# Design review of a minibinder against NhaX

The target is the bacterial stress response protein NhaX, and the binder is a helical miniprotein of 92 residues. All structures and binding effects described here, however plausible, come from computation rather than measurement.

Target sequence: MEDVKRILVVSRSTEDCKKAVHYGISLARTYGAQLSVLHSMYDPFGLRGGVLYIPYLKGLEDEYRAMVQKVKSDLALMIQKEKAEGMAIKEMTEGAEPVHEIVKIVETEKIDLLIMAAHNETRIEHIVYGRINHEIVRRLPCSVFLVKGE

Starting binder: DERKEVLKQLIEAFLIFFEIADYNDDPKTLKRLAKELRDLVDRARDVSDDEELRKFVDAYNDFVNSDDENAKDALKELRKRYKKLVEDFLNQ

The target's site has two sides. One runs from the loop residues P44, F45, L52 and L57 into a helix bearing G59, L60, E63, Y64 and M67. The other includes R123, I124, I127 and V128. Binder helix 1 spans both, helix 2 lies along the first, and helix 4 meets the second. Each round mutates the baseline, the best binder so far, and every mutation named is in the binder.

1. The first round makes I16→Y, E19→M and I20→L in helix 1, and V86→Y in helix 4. I16 rests on target P44, F45, L60 and Y64, I20 on target L60, E63 and Y64, and V86 on target I124, while E19 only grazes the surface. Predicted affinity falls steeply, and the baseline stays. No reliable bound structure emerges, so crowding by the two tyrosines is only a guess.

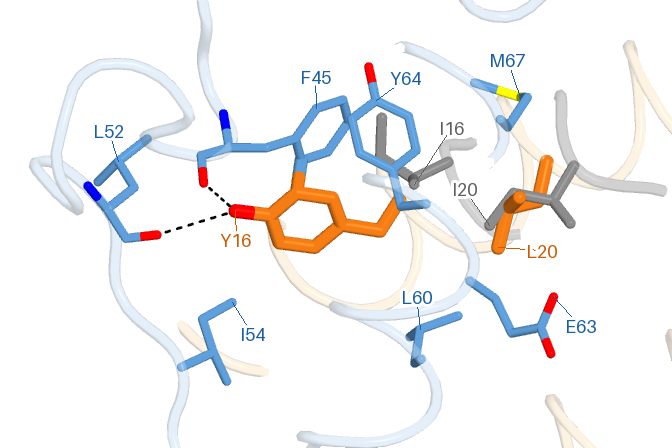
Binder I16→Y and I20→L near target F45, L60 and Y64, with old side chains gray, new ones orange and target residues blue. Throughout, dashed lines are the polar contacts of just the one model drawn; the discussion ignores those that don't recur across predictions.

2. Y23→M, L33→H and E36→K come next. Y23 contacts target M67 and K70. In helix 2, L33 covers target G59, L60 and E63, and E36 hydrogen-bonds to the target backbone at G59 and L60. The result is a large predicted loss, again without a trustworthy complex. Lysine cannot accept hydrogen bonds from backbone amides as glutamate can, which may contribute.

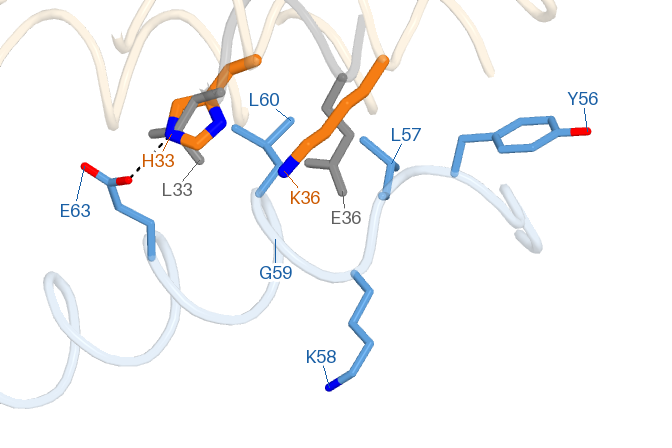
Binder E36→K and L33→H near target L57, G59, L60 and E63.

3. This round combines A13→L, F17→Y, E19→R and R32→Q. The first three old residues only brush the target, while R32 forms a salt bridge with target E63. Predicted affinity is about level, and nothing is kept. L13 reaches target F45, Y17 meets target L60, and R19 pairs with target E125. These additions may just offset the lost bridge to E63.

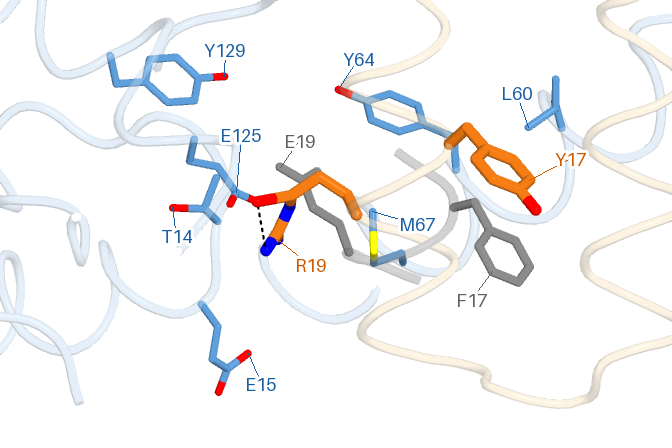
Binder E19→R and F17→Y near target L60, M67 and E125.

4. The mutations are E12→F, A13→G, E87→I and L90→K. E12 lies against target L52 and L90 against target R123; A13 makes glancing contact and E87 nothing lasting. The variant performs much like the baseline in silico and is set aside. F12 spreads across target P44, V51, I54 and V128, and K90 meets target I127. Glycine's tendency to destabilize helices could cancel the benefit of the added burial.

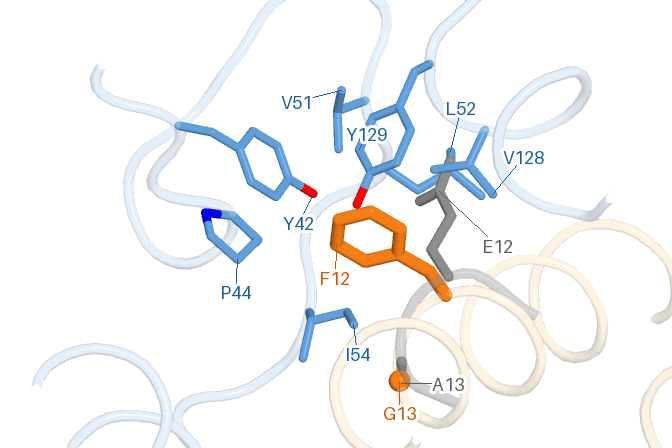
Binder E12→F and A13→G near target P44, V51, I54 and V128.

5. E19→M returns, with K83→I and L90→Q in helix 4. E19 skims target Y64, M67 and Y129, K83 skims target T122, and L90 leans on target R123. Predicted affinity increases, and all three enter the baseline. M19 settles against target Y64 and I83 against target T122, while Q90 loses contact. Replacing marginal charged groups with nonpolar ones plausibly improves packing, though no mutation is isolated.

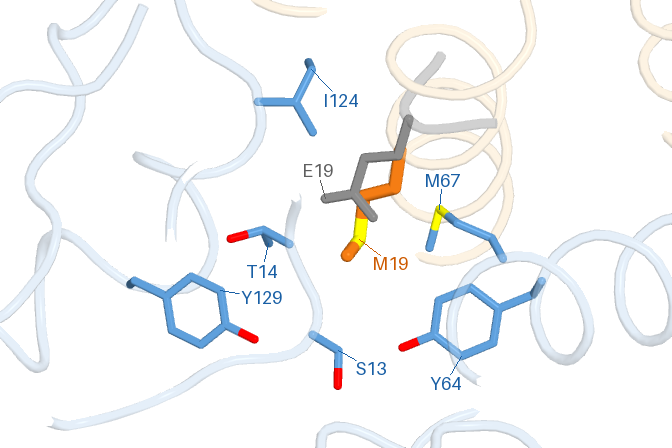
Binder E19→M near target Y64, M67 and Y129.

6. Here the changes are I16→A, D22→E and T29→L. I16 sits among target Y42, P44, F45, L60 and Y64, D22 is near the similarly charged target E125, and T29 brushes target E63. Predicted affinity holds roughly steady, so the baseline stands. A16 still meets target F45, L60 and Y64, E22 remains near target E125, and L29 rests on target E63, perhaps compensating for the smaller residue at 16.

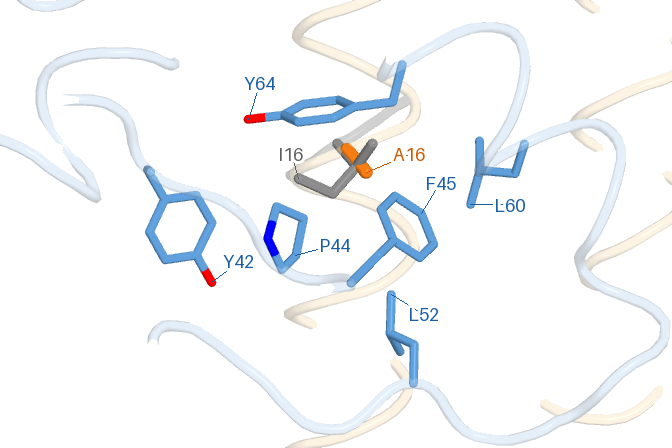
Binder I16→A near target Y42, P44, F45, L60 and Y64.

7. I16→A is now paired with E51→K in helix 3. I16 occupies the same hydrophobic patch, and E51 has no persistent target partner. There is no appreciable predicted change, and neither is adopted. A16 retains target F45 and Y64, while K51 stays off the interface. This near-isolated test suggests that isoleucine's bulk is dispensable despite its broad contact.

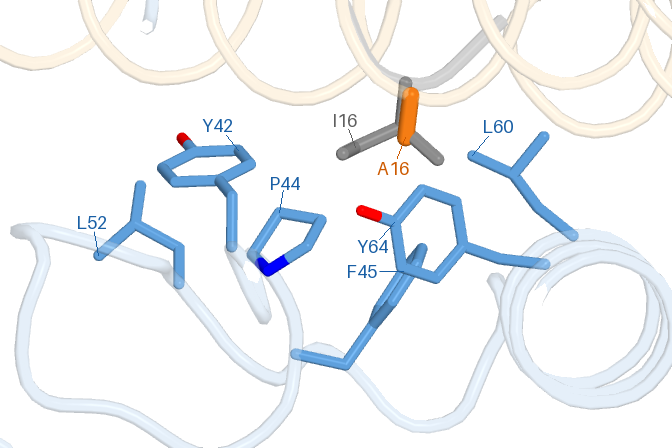
Binder I16→A near target F45 and Y64.

8. This round makes E12→V, D22→E, L33→A and E36→R. E12 hydrogen-bonds to target Y42, D22 neighbors target E125, L33 covers target G59 and E63, and E36 bonds to the target backbone at G59 and L60. The variant is a far poorer predicted binder and is dropped. V12 moves to target I54, and E22 pairs with target R123. A33 hardly reaches the surface, and R36 keeps a backbone bond only to target G59, so a loosened helix 2 is a likely cause.

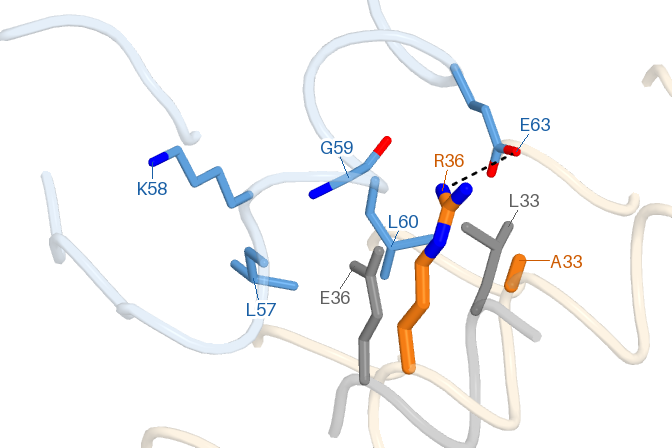
Binder E36→R and L33→A near target L57, G59, L60 and E63.

9. E36→R recurs alongside I16→R, F18→G and D22→N. E36 holds the target backbone, I16 fills the patch around target F45, F18 contacts target I124, and D22 lies near target E125. Predicted affinity decreases sharply, leaving the baseline in place. R16 pairs with target E61 and N22 hydrogen-bonds to target E125, but G18 and R36 scarcely engage. The new polar links apparently cannot replace the lost packing and backbone bonds.

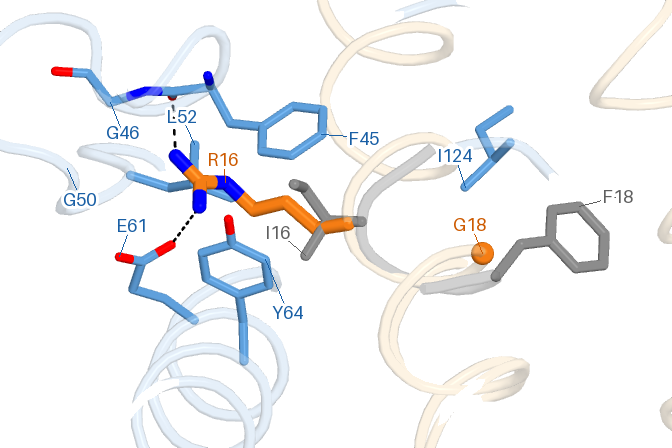
Binder I16→R and F18→G near target F45, E61, Y64 and I124.

10. The set is F18→A, M19→R, Y23→A and L37→M. On the target, F18 contacts I124, M19 contacts Y64, Y23 contacts M67 and K70, and L37 contacts L57. The variant underperforms in silico and is not kept. R19 hydrogen-bonds to target Y64, both alanines retain some contact, and M37 only skims target L57 and L60. Binder L15 also loses target I127, so thinner nonpolar packing may explain the decline.

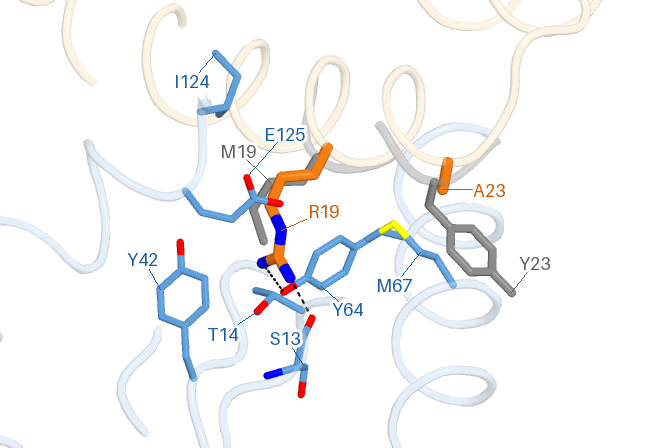
Binder M19→R and Y23→A near target Y64 and M67.

11. Helix 1 receives E5→R, E12→P, L15→I and D22→E. E5 has no regular partner, E12 bonds to target Y42, L15 lies on target I124, I127 and V128, and D22 is near target E125. The outcome is a predicted gain, and all four are carried forward. R5 stays free, P12 meets target P44, I15 adds target Y42 to the leucine's contacts, and E22 forms a salt bridge with target R123. A closer nonpolar fit may be responsible, since D22→E brings no predicted gain in its earlier combinations.

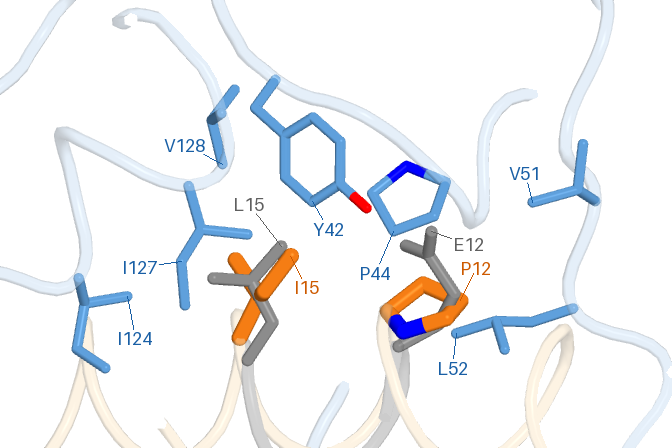
Binder L15→I and E12→P near target Y42, P44, I124, I127 and V128.

12. Next are Q9→M, Y23→A and, in the loop after helix 1, N24→H. Q9 lies against target L52 and I54, Y23 against target M67 and K70, and N24 hydrogen-bonds to target E63. Predicted affinity is essentially unchanged, as is the baseline. M9 and A23 make only faint contact, while H24 preserves the bond. The old packing at 9 and 23 seems modest in value, or is offset by new contacts around target I124 and E125.

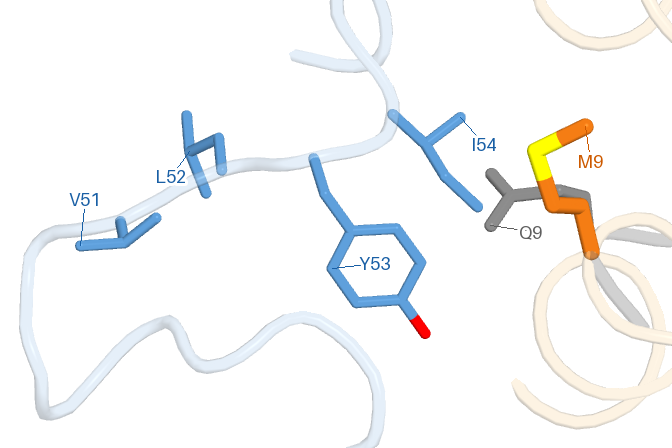
Binder Q9→M near target V51, L52 and I54.

13. Two lysines are introduced, N24→K and R79→K. N24 bonds to target E63, and R79 in helix 4 just grazes target I124. Predicted affinity rises, and this becomes the baseline. K24 forms a salt bridge with target E63, while K79 hydrogen-bonds to the backbone of target T122 and lies against target I124. Either could account for the gain, as each finds a suitable partner on its own side of the site.

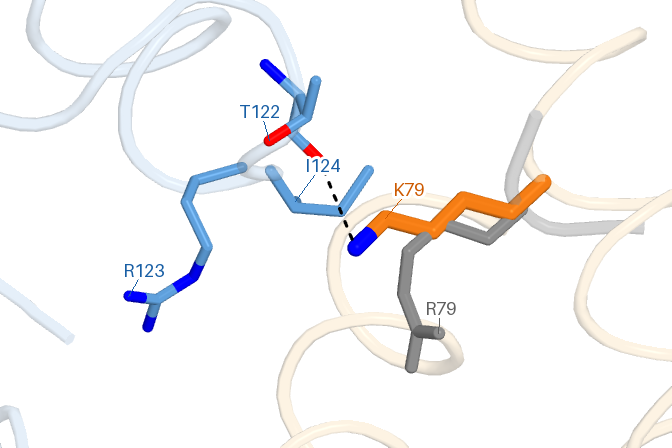
Binder R79→K near target T122, R123 and I124.

14. This round tries P12→W, A13→L, L33→K and E36→F. P12 and A13 share target L52, L33 covers target G59, L60 and E63, and E36 bonds to the target backbone. A large predicted loss follows, and the baseline is retained. W12 reaches target P44, F45 and L47, L13 meets target L57, and K33 pairs with target E63. F36 rests on target Y56 but cannot make the backbone bonds, and binder I15 loses target Y42 and I127. Both helices probably sit less well.

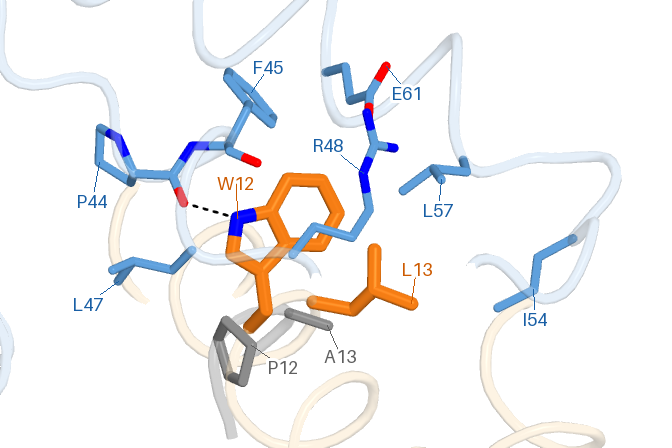
Binder P12→W and A13→L near target P44, F45, L47 and L57.

15. The mutations are Q9→H, E36→L and L37→V. Q9 hydrogen-bonds to the backbone of target V51, E36 to that of target G59 and L60, and L37 contacts target L60. Predicted affinity falls a long way, and none is kept. H9, L36 and V37 touch target I54, G59 and L57 respectively, without the backbone bonds. With lysine, arginine, phenylalanine and leucine at 36 all accompanying large predicted losses, the glutamate's carboxylate looks important.

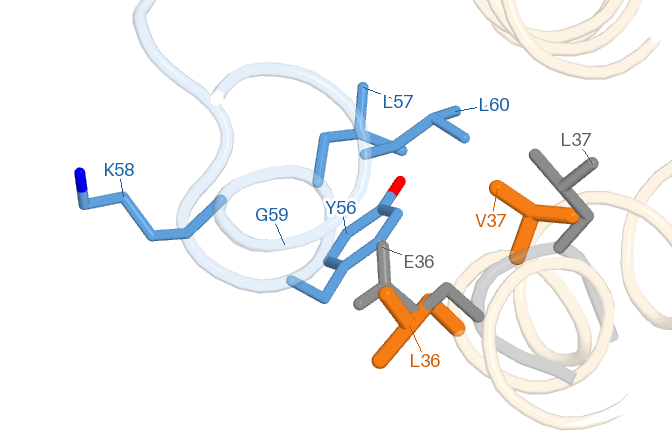
Binder E36→L and L37→V near target L57, G59 and L60.

16. P12→M, I15→W and Y23→E all fall in helix 1. P12 contacts target V51 and L52, I15 nestles among target Y42, I124, I127 and V128, and Y23 now touches target E15 and bonds to target R123. The variant badly underperforms in silico and is discarded. M12 gains contacts, but W15 trades target Y42 and I127 for E125, and E23 largely disengages. Binder F17 and F18 lose partners too, suggesting that the tryptophan's bulk displaces the helix.

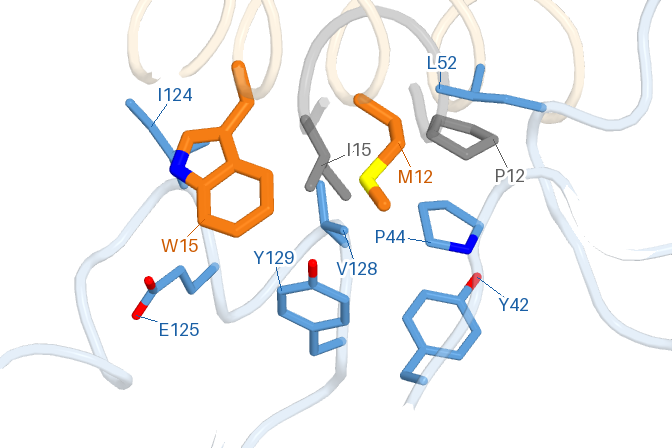
Binder P12→M and I15→W near target Y42, L52, I124 and V128.

17. I16→L is combined with L33→Y and L37→E. I16 occupies the patch around target F45, and both leucines contact target L60. This is a much poorer predicted binder, so the baseline remains. L16 keeps target F45 and Y64, Y33 hydrogen-bonds to target E63, and E37 bonds to target Y56. Since alanine at 16 is tolerated with those same contacts, the polar additions to helix 2 are the likelier cause, although leucine's shape could also matter.

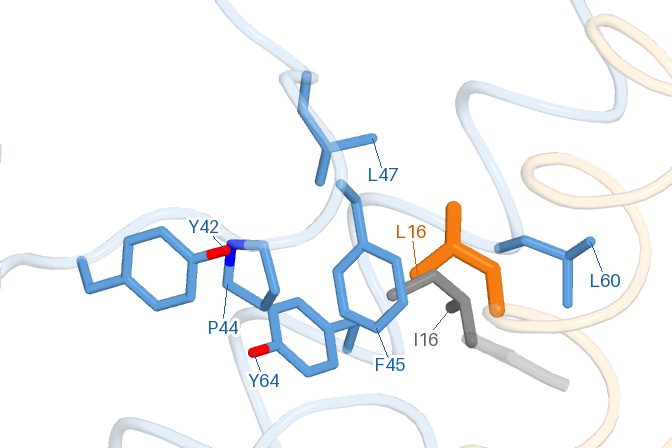
Binder I16→L near target F45, L60 and Y64.

18. This round makes I15→K, F17→L and K79→L. I15 sits in the hydrophobic cluster around target I124, F17 contacts target L60, and K79 bonds to the backbone of target T122. Predicted affinity decreases greatly, and the mutations are rejected. L17 keeps its contact, but K15 retains only target V128, L79 detaches, and binder E22 loses its bridge to target R123. Charge in a nonpolar cluster and a missing backbone bond probably weaken this whole side.

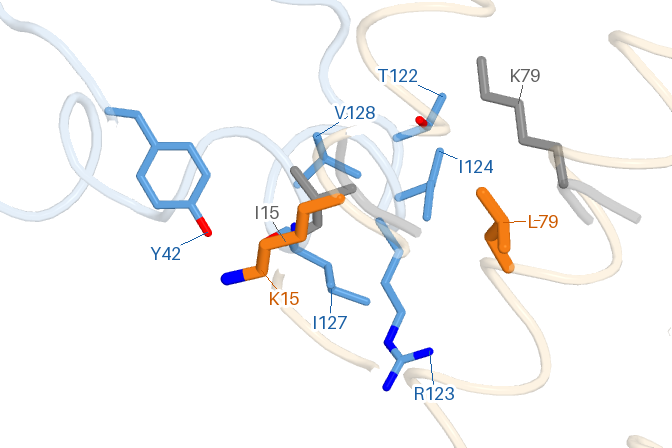
Binder I15→K and K79→L near target T122, I124, I127 and V128.

The best design is the baseline from round 13, a far better predicted binder than the start, with a confidently modelled interface. It carries E5→R, E12→P, L15→I, E19→M, D22→E, N24→K, R79→K, K83→I and L90→Q.

Final binder: DERKRVLKQLIPAFIIFFMIAEYKDDPKTLKRLAKELRDLVDRARDVSDDEELRKFVDAYNDFVNSDDENAKDALKELKKRYIKLVEDFQNQ

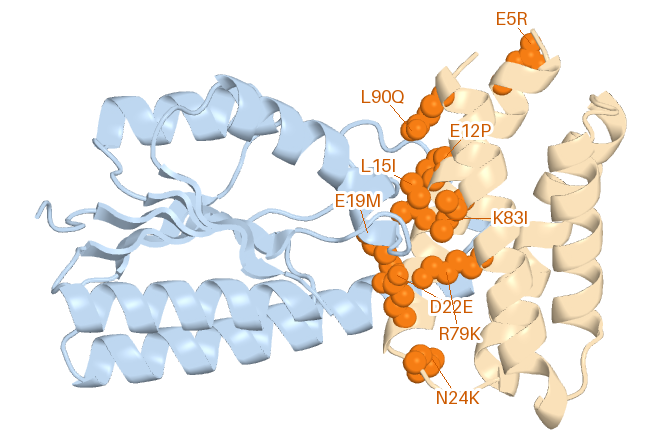
The whole final complex, with the target pale blue, the binder pale orange and side chains that differ from the start as orange spheres.

The predictions favor a nonpolar face on binder helix 1, with a medium aliphatic residue at 15 against target Y42, I124, I127 and V128, and methionine at 19 against target Y64. Isoleucine or alanine serves at 16, beside target F45. On helix 2, they favor keeping E36 for the target backbone at G59 and L60, flanked by leucines at 33 and 37. At the edges, they favor lysine at 24 for target E63, and lysine at 79 and isoleucine at 83 for target T122.

The changes to avoid, judging by the predicted losses, are replacing E36, putting bulky or charged residues at 15, and shrinking or adding polarity to the helix 2 leucines. Extra contacts elsewhere do not appear to compensate. Because every round changes several residues, these preferences for individual positions remain inferences.